# Minibinder variants against Campylobacter HydD

The target was HydD, the [NiFe] hydrogenase maturation protease from Campylobacter.

Target sequence: MRVLILGVGNVMFADEGVGVHFVKMIENNFKFNSKEHNLKFVDGGTLANHLTPIMADSDYLIVVDCIDADGGQIGDVYFFDFEDMPKSINWSGSAHEVEMLQTIEMMDLVGDRPQTKIIGVIPRRIVPMSFELSDEIKKSTNLMEKIILKELSNLGFSYERIDDKGVQDMADEWKKEQF

Starting binder sequence: QSEKERLENILFRFKSFLDWLERKVDAINGELDYDLIYSQSKTFEELEAALDLISEKFPDNEETQNAVQFFLDLIN

In silico complex, binder last:
Amino acid sequence: MRVLILGVGNVMFADEGVGVHFVKMIENNFKFNSKEHNLKFVDGGTLANHLTPIMADSDYLIVVDCIDADGGQIGDVYFFDFEDMPKSINWSGSAHEVEMLQTIEMMDLVGDRPQTKIIGVIPRRIVPMSFELSDEIKKSTNLMEKIILKELSNLGFSYERIDDKGVQDMADEWKKEQF
Amino acid sequence: QSEKERLENILFRFKSFLDWLERKVDAINGELDYDLIYSQSKTFEELEAALDLISEKFPDNEETQNAVQFFLDLIN
Repeated sequence: MRVLILGVGNVMFADEGVGVHFVKMIENNFKFNSKEHNLKFVDGGTLANHLTPIMADSDYLIVVDCIDADGGQIGDVYFFDFEDMPKSINWSGSAHEVEMLQTIEMMDLVGDRPQTKIIGVIPRRIVPMSFELSDEIKKSTNLMEKIILKELSNLGFSYERIDDKGVQDMADEWKKEQF
Repeated sequence: QSEKERLENILFRFKSFLDWLERKVDAINGELDYDLIYSQSKTFEELEAALDLISEKFPDNEETQNAVQFFLDLIN
């Protein structure tokens, strides 16, 4: 089984980059092993329509992004199947989220959609040209880590922690690489 | 990296800032023509002039001022 962990969001807009940085953090901090399954970590950015070939080449997809939810609070973490998205979830508040939804729906119509799960977190701040993640978001990545490690273990991956960098370290490294 | 390539990379990021500015800061009043600003920002000098205009239009918006300064630092 081909497993894809996809981080999406605009890394230049503070908390909106958390999905991308979280996925990079997990890839950096852990070594995963399976005899039966392949694992990829991908920085999806904000251009979801360019990701269709990579997503279609997977059997199991976990998307990590910011979301909004009726009755939710800043830093709340949600984990759900795309098919069973709760009515309280608003995963269409930005252009990249609308494009991602349209891409997944298009793949579903043609029969290419992988099994798809979403890890969502409610952001504090989405502001331009900022690489600083809020304290609430940084704290929430602890629960997000537990969720993704449990899910990958349930799929048959073993893992070993090989580093302990934080999600802000990933954002700082991204900025340094670009500028 | 050529100066043309550097400018193109900056303009790509500038487009994201303009989209945010239009939707989040200038949504009600429509003080600026964002398609026109983007289309007229084809050199570093024109981009700097656009950034100065944006700064003057939204002097009390801290997030806008911080983003303007980010781009000015990239140009210089």

All structures and binding effects described here were predicted by computation, and none was measured.

## 1. F70N+L74Y

Predicted binding was reduced by F70N+L74Y, both in binder helix 4. In the starting design, F70 nestled among target M12, M129, F131 and F179, while binder L74 touched target F179. The mutant could not be placed reliably. Polar asparagine probably suited this hydrophobic patch poorly, though the two effects were not separated. The starting design remained the current lead.

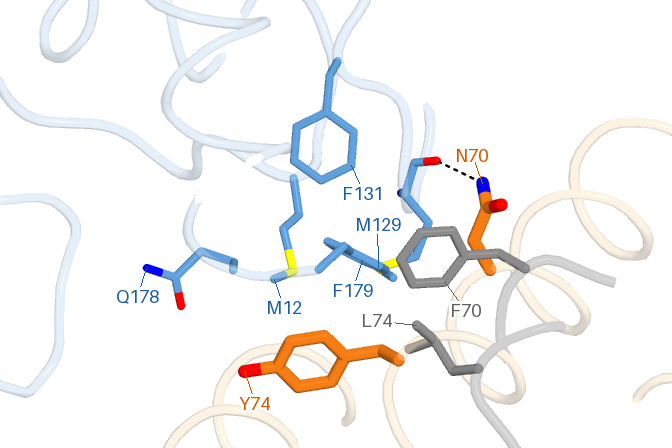
F70N+L74Y, with old side chains in gray, new ones in orange, and target M12, M129, F131, Q178 and F179 in blue. These views use one predicted model apiece and draw its polar contacts as dashes; the description keeps to bonds found in a majority of the models.

## 2. F70L

F70L was computed to be unfavorable and was dropped. Leucine kept the position hydrophobic, yet no dependable binding mode emerged. This suggested that the target's methionines and phenylalanines needed the size or flat face of the ring as well.

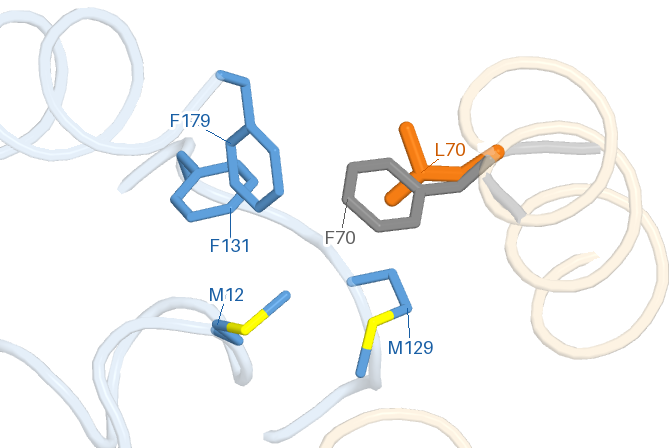
F70L overlaid on the earlier design's pose, with target M12, M129, F131 and F179.

## 3. W20K+F70D

W20K+F70D was predicted to diminish binding and was not kept. W20, in binder helix 1, had rested against target F13 and P128. The mutant's placement was uncertain. Each mutation exchanged an aromatic ring for a charge facing nonpolar surface, so either could have been responsible.

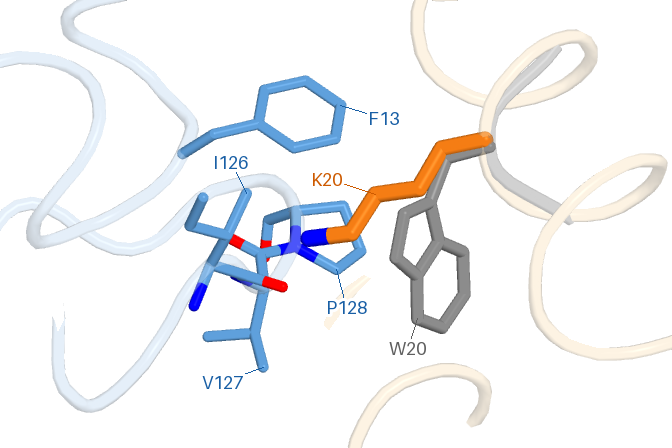
W20K overlaid on the earlier design's pose, with target F13, I126, V127 and P128.

## 4. S16E

With S16E, in helix 1, predicted binding was greatly improved. Serine had touched only target F13. Glutamate kept that contact and added a hydrogen bond to target N10, presumably thanks to its longer reach. The gain came even though binder R13 lost its hydrogen bond to target Q178 and its contact with target F179. This mutant became the current lead.

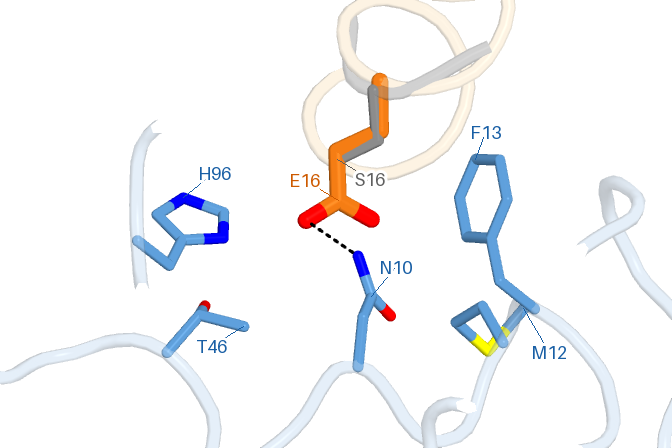
S16E with target N10, M12, F13, T46 and H96.

## 5. F70I+F71L

The helix 4 pair F70I+F71L was computed to be unfavorable. Binder I70 still met target M129, F131 and F179 but no longer reached M12, while binder L71 touched target M129 as phenylalanine had. New hydrogen bonds, from binder R13 to target N10 and from binder N66 to the target M129 backbone, did not compensate, nor did contact between binder D73 and target F179. The current lead stood.

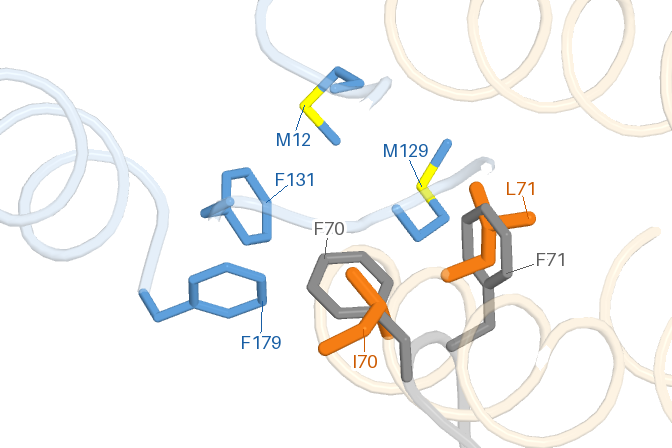
F70I+F71L with target M12, M129, F131 and F179.

## 6. A67V

A67V, in helix 4, was predicted to diminish binding sharply and was discarded. Alanine had sat against target P128 and M129, and the valine mutant had no credible placement. The helix probably approached this target loop too closely to admit a branched side chain.

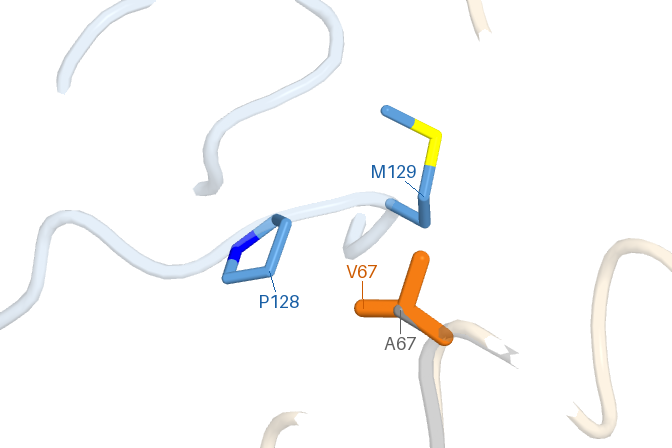
A67V overlaid on the earlier design's pose, with target P128 and M129.

## 7. R13M+E63K

Predicted binding was reduced for R13M+E63K. In binder helix 1, M13 kept arginine's contact with target M12. In helix 4, binder K63 touched target P128 as well as V127, which glutamate had already met.

Elsewhere, binder N9 gained a hydrogen bond to the target Q178 backbone, and binder F12 and E16 reached target M12. However, binder E16, F17 and F70 lost contact with target F13, P128 and M12, respectively. Those losses or the altered charges may have mattered, but neither mutation was tested alone. Neither was kept.

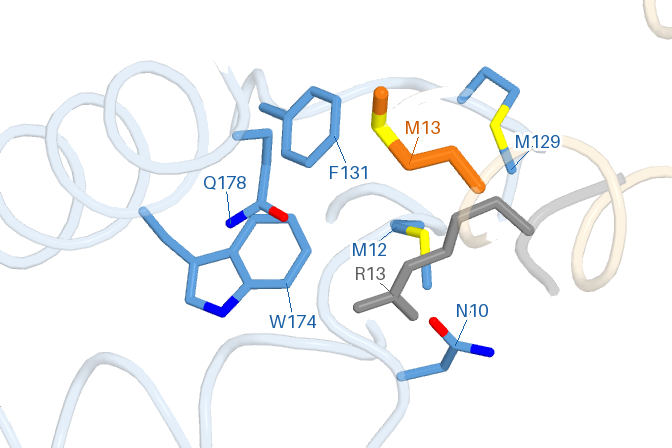
R13M with target N10, M12, M129, F131, W174 and Q178.

## 8. F70I

On its own, F70I was computed to be strongly unfavorable and was rejected. No trustworthy complex emerged, and branched isoleucine probably could not cover the hydrophobic patch as the ring had. The contacts did not explain why the penalty had been milder alongside F71L in mutant 5.

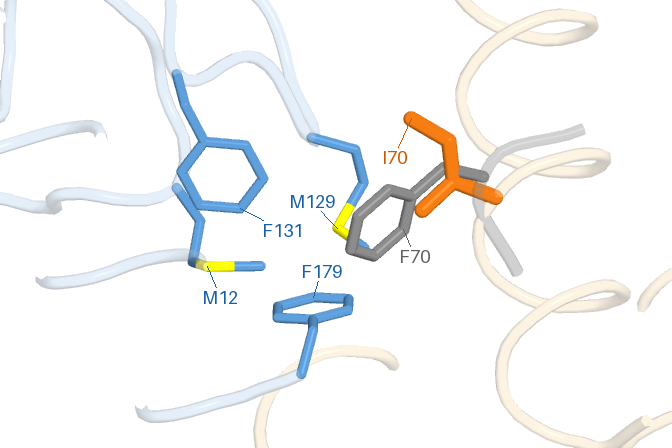
F70I with target M12, M129, F131 and F179.

## 9. F70K

F70K greatly reduced predicted binding, leaving the current lead in place. The binding mode was unresolved. Lysine removed the ring and would have brought a charge into nonpolar surroundings, where shedding its water was likely to be costly.

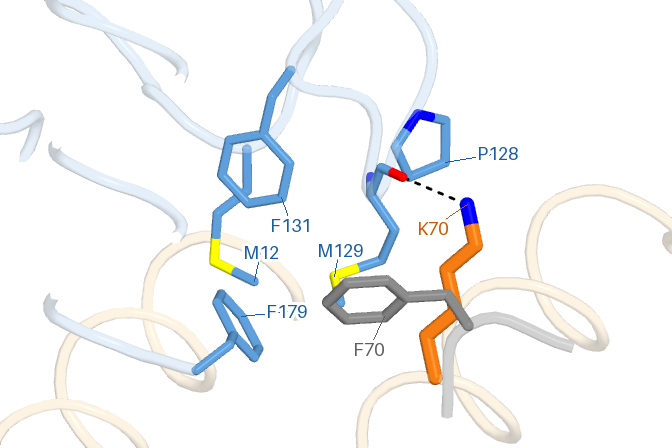
F70K with target M12, P128, M129, F131 and F179.

## 10. F70Y

F70Y was predicted to diminish binding severely and was set aside. Tyrosine preserved the ring and added only a hydroxyl, yet the binder could no longer be positioned with confidence. The site may have lacked room or a hydrogen-bonding partner for that group.

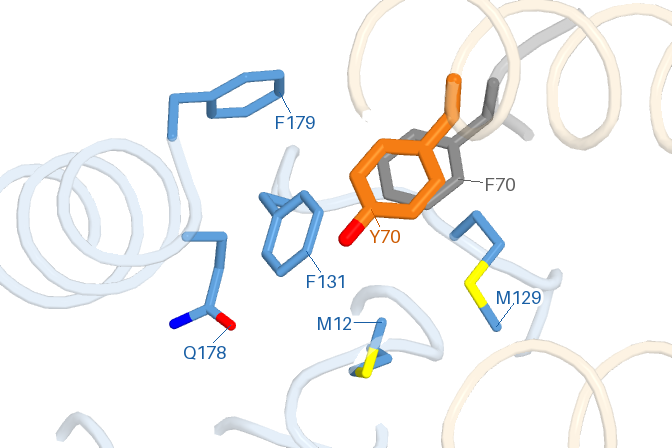
F70Y with target M12, M129, F131, Q178 and F179.

## 11. L74W

L74W, near the end of helix 4, was predicted to boost binding. Like leucine, tryptophan lay against target F179, and its broad ring plausibly made a better aromatic partner. Binder W20 also gained a hydrogen bond to the backbone of target I126. The current lead now carried S16E+L74W.

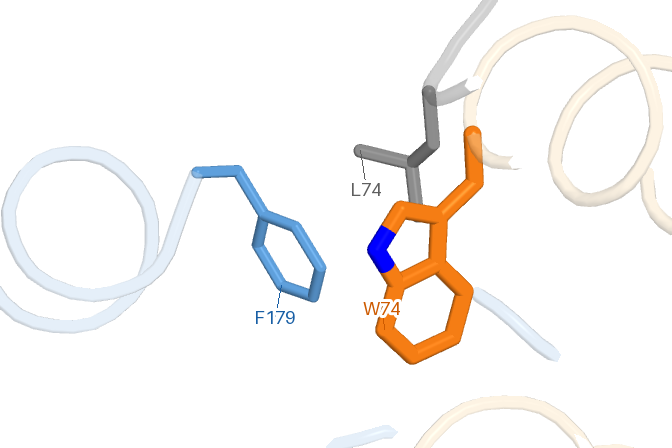
L74W with target F179.

## 12. R13E+F71W

R13E+F71W was computed to be highly unfavorable and was not adopted. Binder E13 retained arginine's hydrogen bond to target N10 and contact with target M12, and binder W71 stayed on target M129. Binder W74 newly reached target M12, but binder E16 lost its hydrogen bond to target N10. The neighboring glutamates may have competed or repelled each other, although the bulkier residue at 71 could equally have been the cause.

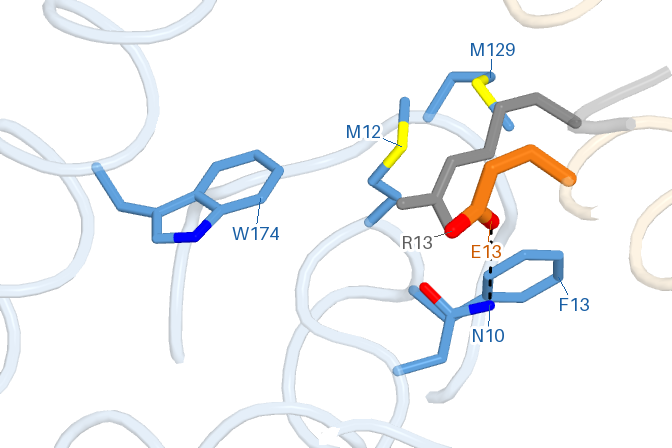
R13E with target N10, M12, F13, M129 and W174.

## 13. F71M

Predicted binding was essentially unchanged by F71M. Methionine leaned on target M129 just as phenylalanine had, suggesting that this contact did not require an aromatic ring. The current lead kept F71.

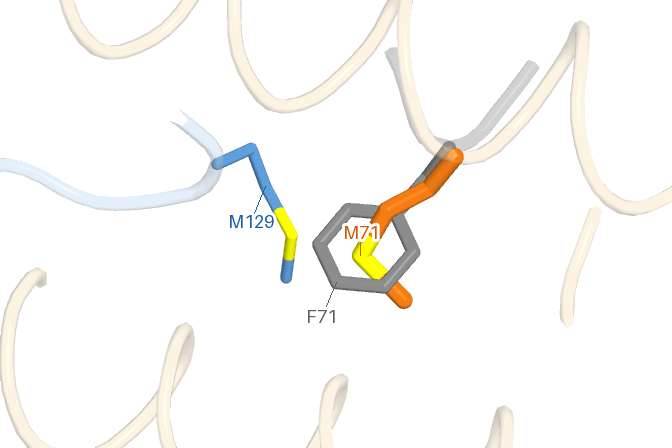
F71M with target M129.

## 14. A67L+F71Y

For A67L+F71Y, predicted binding was greatly reduced, and both mutations were dropped. The original residues had shared target M129, with alanine also touching target P128, and the mutant yielded no reliable complex. Crowding at binder position 67 would agree with A67V, but tyrosine may also have contributed.

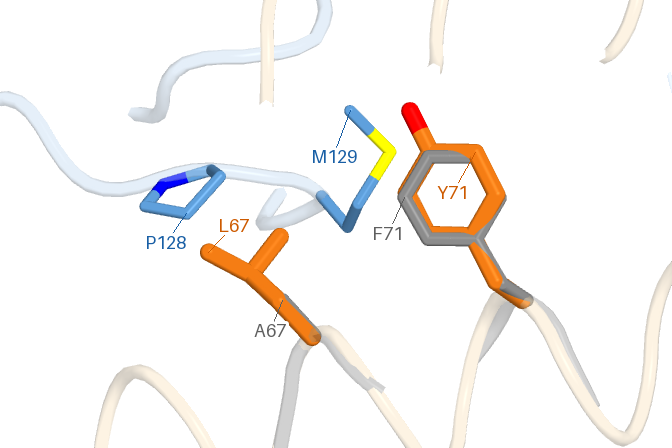
A67L+F71Y overlaid on the earlier design's pose, with target P128 and M129.

## 15. F71W

F71W alone was predicted to diminish binding heavily. Tryptophan still touched target M129, but other contacts shifted. Binder F12 and W74 reached target L47 and M12, respectively. Binder E16 gained a hydrogen bond to target T46 and left target F13, and binder W20 lost its hydrogen bond to target I126.

The larger ring may have nudged the binder out of position. F71W could therefore account for the outcome of mutant 12, leaving the effect of R13E unknown. The current lead was retained.

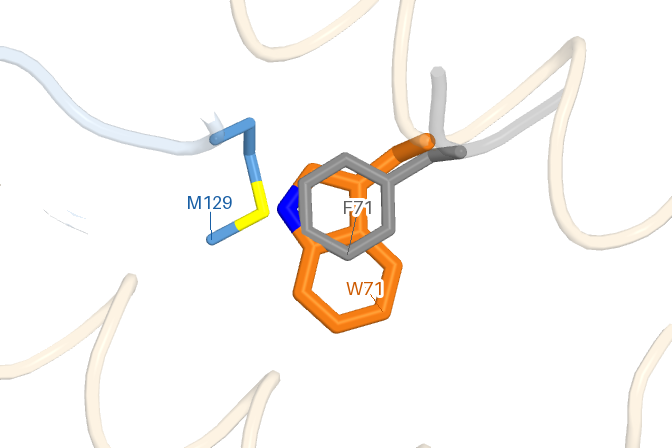
F71W with target M129.

## 16. Q1M+E63D

Q1M+E63D was computed to be favorable, and both mutations joined the current lead. Binder position 1, in the N-terminal loop, made no lasting contact as either residue. Binder D63 kept glutamate's contact with target V127 and added a salt bridge to target R125. The shorter side chain probably placed its charge better, though no mutant separated E63D from Q1M.

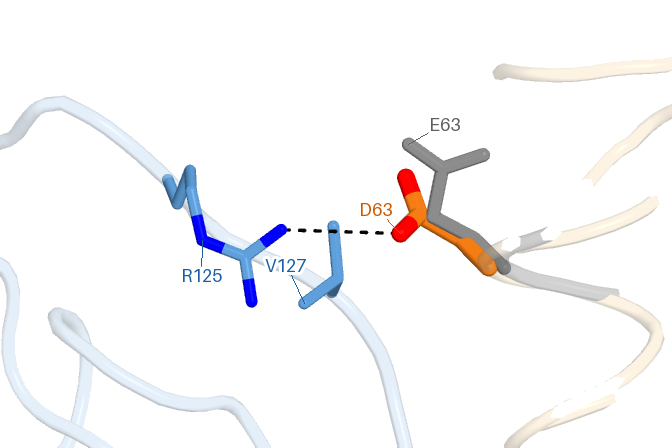
E63D with target R125 and V127.

## Final design and what the predictions favored

The best design carried Q1M+S16E+E63D+L74W. Its interface was modelled with confidence, and predicted binding was greatly improved over the start.

Final binder sequence: MSEKERLENILFRFKEFLDWLERKVDAINGELDYDLIYSQSKTFEELEAALDLISEKFPDNEDTQNAVQFFLDWIN

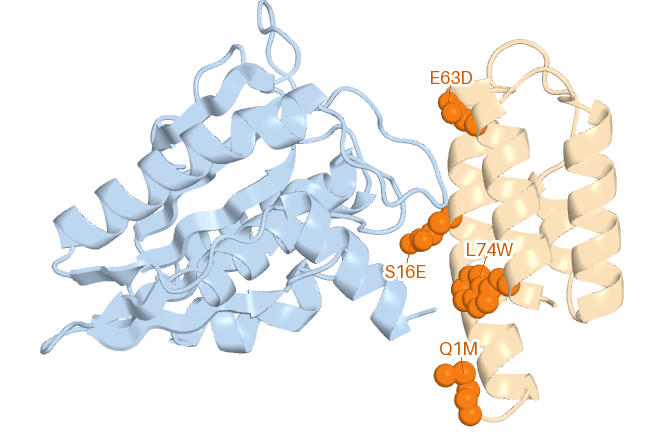
The final complex, with the target in pale blue, the binder in pale orange, and side chains that differ from the start as orange spheres.

The predictions favored a close hydrophobic fit of binder helices 1 and 4 against the target's loops. On helix 4, that meant a small alanine at 67 against target P128 and M129, phenylalanine at 70 against target M129, F131 and F179, phenylalanine or methionine at 71, and tryptophan at 74 against target M129 and F179. On helix 1, binder R13 touched target M12 and binder F17 met target P128. Binder W20 covered target F13, V127 and P128 and hydrogen-bonded to the I126 backbone. None of these helix 1 residues was varied alone, so their requirements were less certain.

Around this core, the predictions favored acidic side chains that reached a polar partner: glutamate at binder position 16 for target N10 and, probably, aspartate at binder position 63 for target R125. They disfavored larger residues at binder position 67, tryptophan at 71, and every tested replacement for F70, whether aliphatic, polar, charged or as similar as tyrosine.